Interviewer: The target is a bacterial AsnC family transcriptional regulator: MWLSTKGRYAVRIMLELALHDKGQIVSVREISGNQEITPQYVEQIMVKLRKAGLIESIRGPAGGYRLIKEASSITAGDIIRPLEGHIGPVFCVDPMISKKKCHRSPTCATKLLWKKVGEKMTEVLDTTTLDDLVKMDREMQGK

The starting minibinder is: DHGGPSPEEEEEIQFYIMEAALLMADPKGDSKKDRRARQLMMFVMIAPSAKEAERNMQKLAKVLQ

All structures and binding changes here are computed predictions, not lab measurements.

What happens to binding with the binder changes M41W and P48W?

Designer: It likely goes down, so the starting sequence remains the working design. In helix 2, Trp41 adds target Met121 and Leu125 to methionine's contact with Val124. Loop residue Pro48 only grazes target Arg12, whereas Trp48 lies against Tyr9, Arg12 and Glu36. Binder His2, meanwhile, loses target Thr5 and Tyr9. The rings may be too bulky, but neither can be blamed alone.

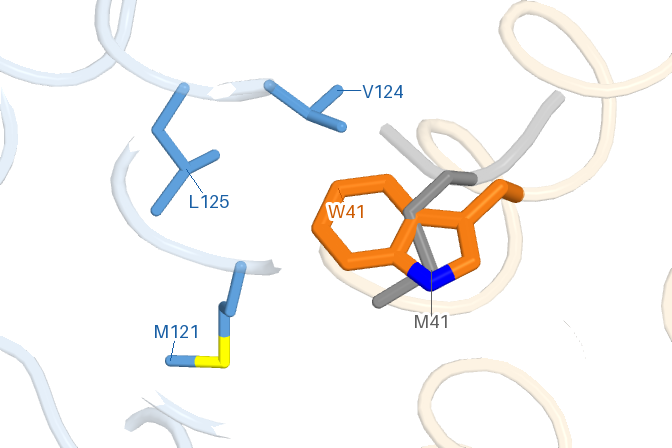
M41W beside target Met121, Val124 and Leu125, with the old side chain gray, the new one orange and target residues blue. These views use one predicted model apiece and draw its polar contacts as dashes; the description keeps to bonds found in a majority of the models.

Interviewer: Do E10M and M18I leave binding intact?

Designer: Yes, predicted binding is essentially untouched, and neither is kept. In helix 1, Met10 trades glutamate's salt bridge with target Arg8 for packing against it. Ile18 keeps target Trp114 and swaps Trp2 for Val117. New hydrophobic contacts along the helix may offset the lost charge pair.

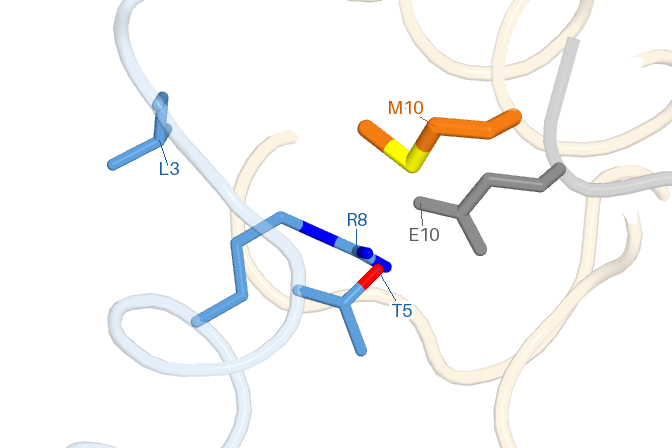
E10M with target Leu3, Thr5 and Arg8.

Interviewer: Does I13W weaken or strengthen binding?

Designer: It weakens predicted binding and is dropped. Both side chains rest against target Arg8 from helix 1, so that contact doesn't explain the decline. Elsewhere, binder His2 loses target Tyr9, and binder Ala21 moves from target Met121 to Val117.

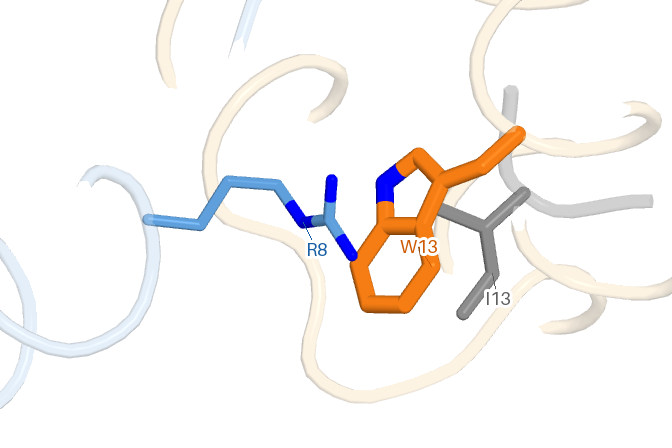
I13W next to target Arg8.

Interviewer: Are R38Y and K59R likely to hurt the interaction?

Designer: No, they should help, according to the prediction, and both enter the working design. In helix 2, Arg38 contacts target Val124 and hydrogen-bonds to Thr127. Tyr38 keeps Val124, lies against Glu123 and hydrogen-bonds to Lys120 and Glu123, plausibly suiting this partly greasy, partly charged surface. In helix 3, Lys59 has no stable partner, while Arg59 brushes target Met140. The gain belongs to the pair.

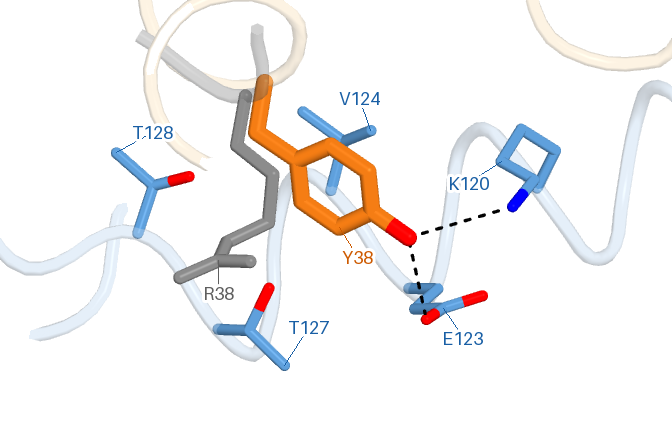
R38Y among target Lys120, Glu123, Val124 and Thr127.

Interviewer: Is A47W enhancing, neutral or detrimental for affinity?

Designer: Strongly detrimental in the prediction, so alanine stays. This loop residue hydrogen-bonds through its backbone to target Arg8. With tryptophan, the binder cannot be placed reliably, leaving no new contacts to interpret. My inference is that the site has little room.

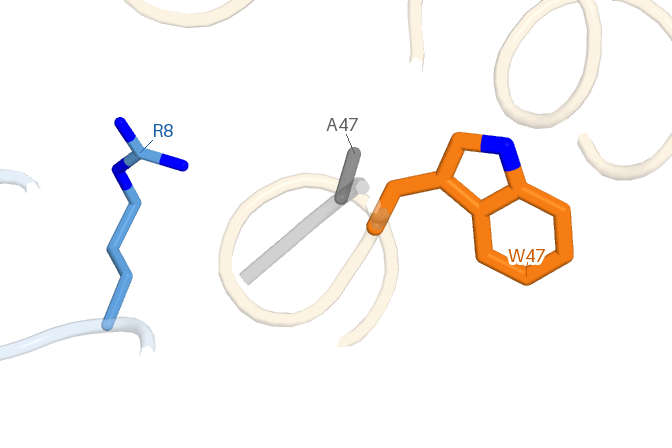
A47W near target Arg8.

Interviewer: What happens to binding in the R36K variant?

Designer: It likely stays put, and the working design keeps arginine. Arg36 in helix 2 forms a salt bridge with target Glu139, whereas lysine leans on Met136. That bridge appears dispensable, or the packing makes up for it.

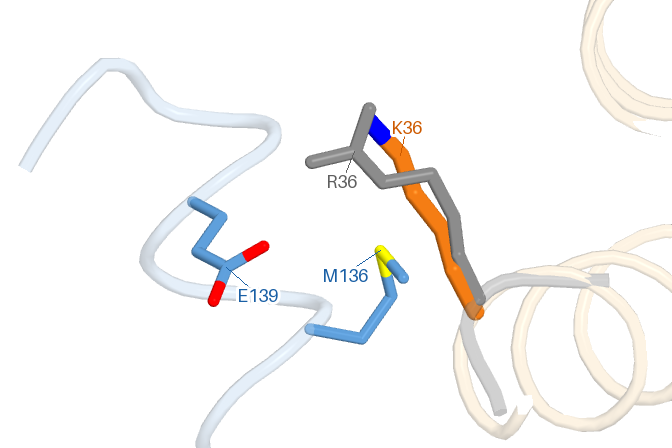
R36K with target Met136 and Glu139.

Interviewer: Does K33R leave binding intact?

Designer: Yes, modelled binding is about the same, and the change isn't adopted. Lys33 in helix 2 pairs with target Glu123, while arginine finds no lasting contact despite its equal charge. This salt bridge also seems to contribute little.

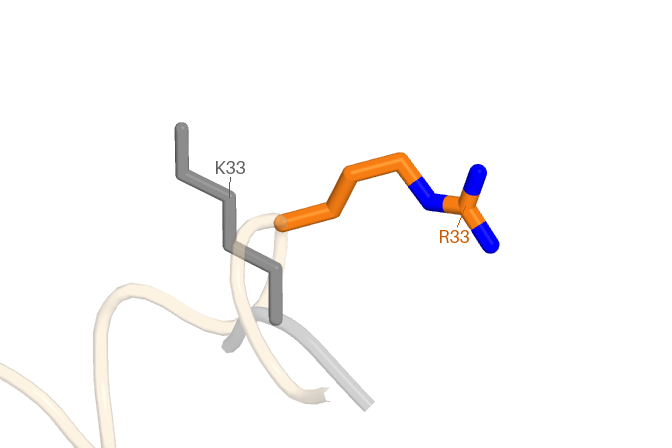
K33R, with the old binder laid onto the new pose and no target residue close enough to draw.

Interviewer: Does combining R36K with the reversal Y38R weaken or strengthen binding?

Designer: Neither; predicted binding is steady, so Arg36 and Tyr38 remain. Lys36 gives up target Glu139 and only skims Met136. Arg38 keeps target Val124 and hydrogen-bonds to Thr127 instead of Lys120 and Glu123. This cautions against crediting tyrosine alone for the earlier gain. Binder Arg59 may matter, but this trial doesn't isolate it.

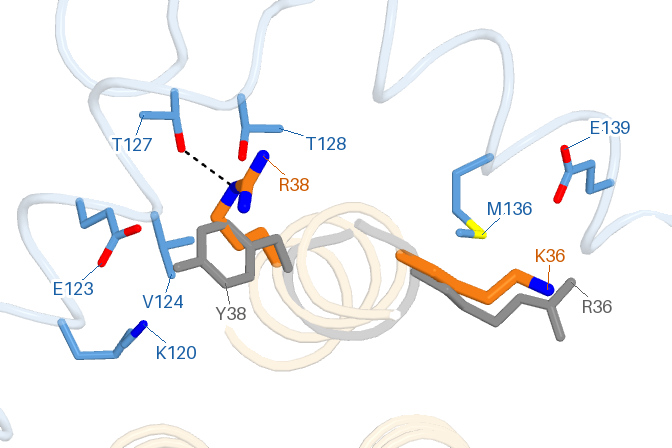
Y38R and R36K with target Lys120, Glu123, Val124, Thr127, Met136 and Glu139.

Interviewer: How would you classify E10A with M45Q: enhancing, neutral or detrimental?

Designer: Detrimental, with a large predicted loss, and both are discarded. Ala10 loses glutamate's hydrogen bond to target Thr5 and salt bridge to Arg8. In helix 2, Met45 nestles against target Leu3, Met121 and Leu125. Glutamine leaves the latter two and hydrogen-bonds to the backbone of Trp2 and Leu3, and the binder shifts. A polar amide may suit this hydrophobic patch poorly, though either change could be responsible.

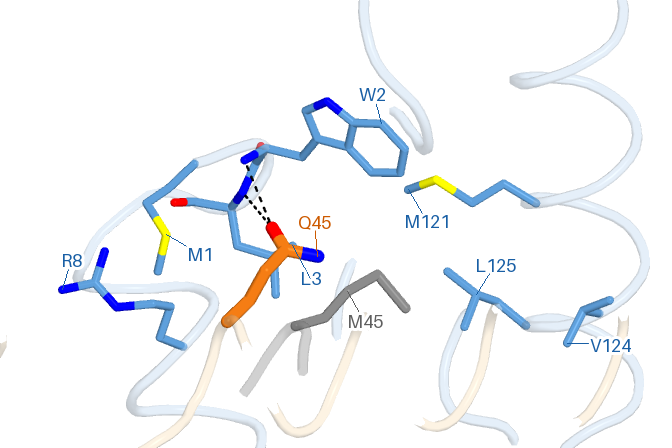
M45Q among target Trp2, Leu3, Arg8, Met121 and Leu125.

Interviewer: What happens to binding with P48G?

Designer: It is predicted to go up, and Gly48 joins the working design. Proline grazes target Arg12, while glycine lightly touches Arg8, Tyr9 and Arg12. Nearby, binder Ile46 gains a backbone hydrogen bond to target Arg12 as binder Met45 loses one to Arg8. Binder His2 and Pro5 also pick up target Thr5 and Tyr9, respectively. Glycine's flexibility may let the loop settle more comfortably.

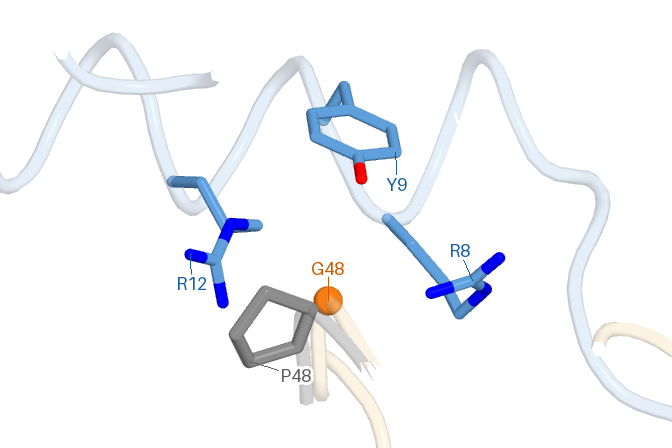
P48G beside target Arg8, Tyr9 and Arg12.

Interviewer: Do I13W and L22V together leave binding intact?

Designer: No, they severely impair predicted binding, and neither is kept. Trp13 contacts target Arg8, as isoleucine does. Further along helix 1, Leu22 rests on target Trp114, but the shorter valine merely brushes Val117. Lost reach may contribute, although I13W is already unfavorable alone in the starting design.

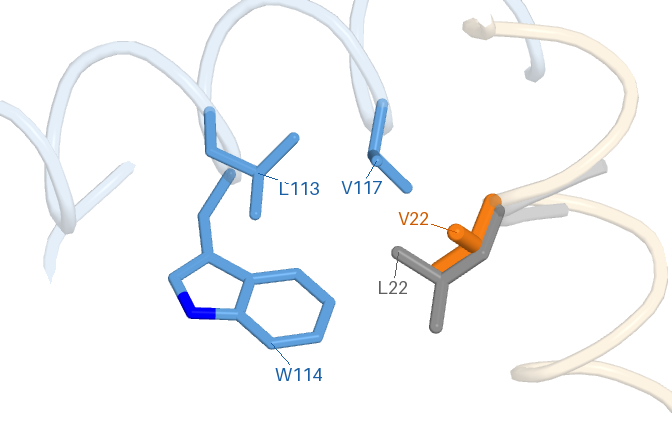
L22V with target Leu113, Trp114 and Val117.

Interviewer: Do E10N and A47R weaken or strengthen binding?

Designer: They greatly weaken it in the prediction, so the working design stands. Binder Glu10 and Ala47 both engage target Arg8, and the variant has no trustworthy placement. Removing a negative charge and adding a bulky positive one near that arginine could be unfavorable, but the effects can't be separated.

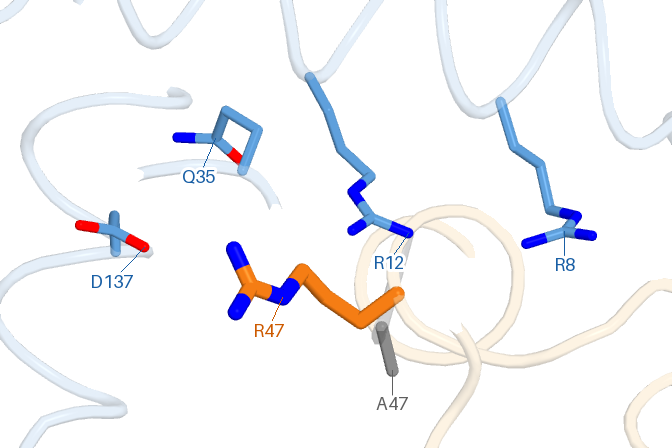
A47R with target Arg8, Arg12, Gln35 and Asp137.

Interviewer: Are G3N and A47V likely to hurt the interaction?

Designer: Yes, the expected harm is large, and both are rejected. Gly3, in the binder's opening loop, skims target Glu36, Ile37 and Thr38, while Ala47's backbone bonds to Arg8. The variant's position on the target is again uncertain. Even valine may be too big at position 47, though losing Gly3 could also matter.

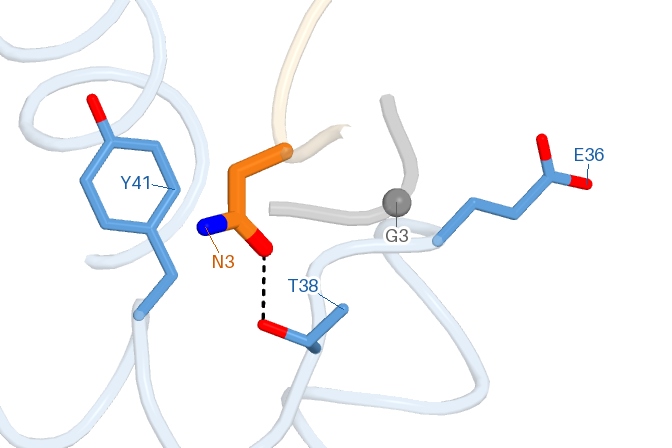
G3N near target Glu36, Thr38 and Tyr41.

Interviewer: Is P27V with Q39A enhancing, neutral or detrimental?

Designer: Enhancing, by prediction, and both are carried forward. Loop residue Pro27 has no consistent contact, whereas Val27 makes a backbone hydrogen bond to target Lys120, and its neighbor Asp26 gains a salt bridge with target Lys116. In helix 2, Ala39 keeps glutamine's contact with target Met136 but loses Asp132. Some helix 1 packing disappears too. Removing proline may free the loop, but the credit is shared.

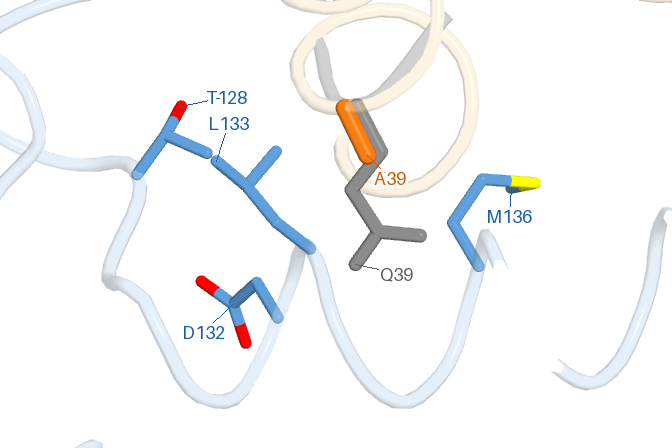
Q39A among target Thr128, Asp132, Leu133 and Met136.

Interviewer: What happens to binding in the H2Y variant?

Designer: It likely stays level, so histidine remains. In the opening loop, tyrosine preserves the packing with target Thr5 and Tyr41 and the backbone bond to Thr38, and adds Ile37. Binder Pro5 loses target Tyr9, and binder Glu10 loses its bond to Thr5. Either ring seems adequate.

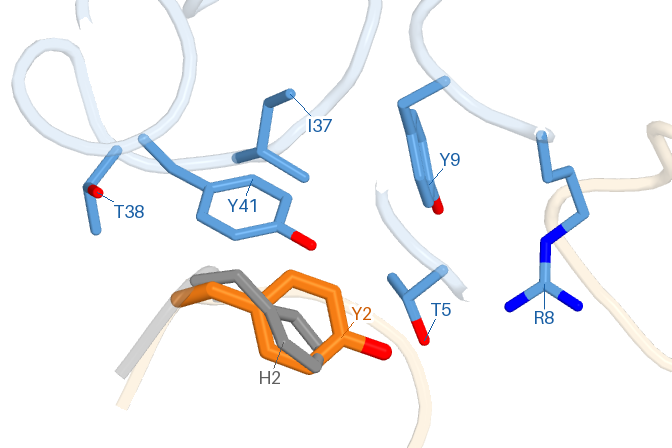
H2Y with target Thr5, Tyr9, Ile37, Thr38 and Tyr41.

Interviewer: Does M41Q leave binding intact?

Designer: No, computed binding falls sharply, and methionine stays. Met41 sits against target Met121 and Val124, while glutamine holds no stable contact. Binder Leu22 and Met24 also lose target Trp114 and Met121, respectively. Since glutamine is close to methionine in size, its polarity is the likely problem.

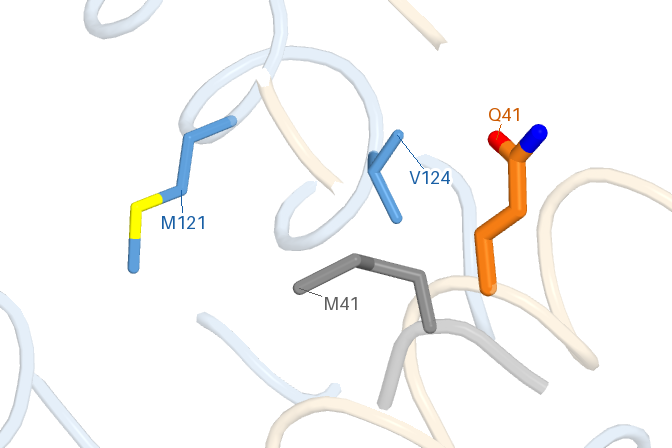
M41Q beside target Met121 and Val124.

Interviewer: Which design is best overall?

Designer: The one carrying P27V, R38Y, Q39A, P48G and K59R. It is predicted to bind far better than the start, with a confidently modelled interface: DHGGPSPEEEEEIQFYIMEAALLMADVKGDSKKDRRAYALMMFVMIAGSAKEAERNMQRLAKVLQ

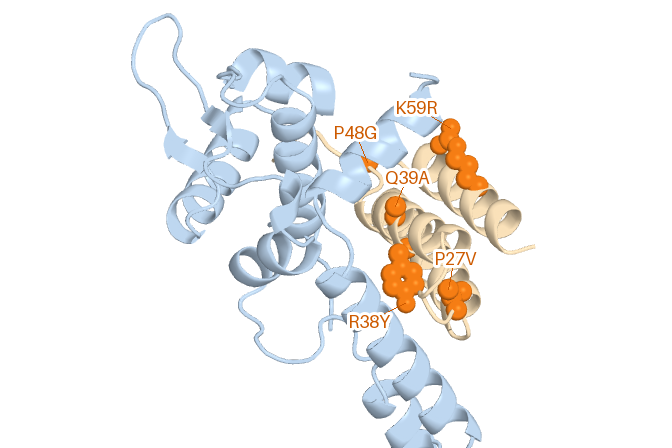
The final complex, with the target pale blue, the binder pale orange and side chains that differ from the start as orange spheres.

Interviewer: What does this target want from a binder?

Designer: The predictions favor a hydrophobic face on helices 1 and 2. Binder Met41 covers target Met121 and Val124, and binder Met18 and Leu22 meet target Trp114. Binder Met45 ends up against target Leu3 and Phe91. Binder Met42, Phe43 and Ile46 also pack extensively, though no trial tests them.

Around that face, they favor small residues near target Arg8 and Arg12, namely binder Ala47 and Gly48. Binder Glu10 complements target Arg8, although methionine is tolerated alongside M18I. Val27 with Ala39, and Tyr38 with Arg59, are favored as pairs, while binder positions 2, 33 and 36 accept similar side chains.

They disfavor glutamine at binder position 41 and tryptophan at 13 or 47. From paired changes only, they also suggest avoiding other larger residues at 47, a polar one at 45, a shorter one at 22, and tryptophans at 41 and 48 together.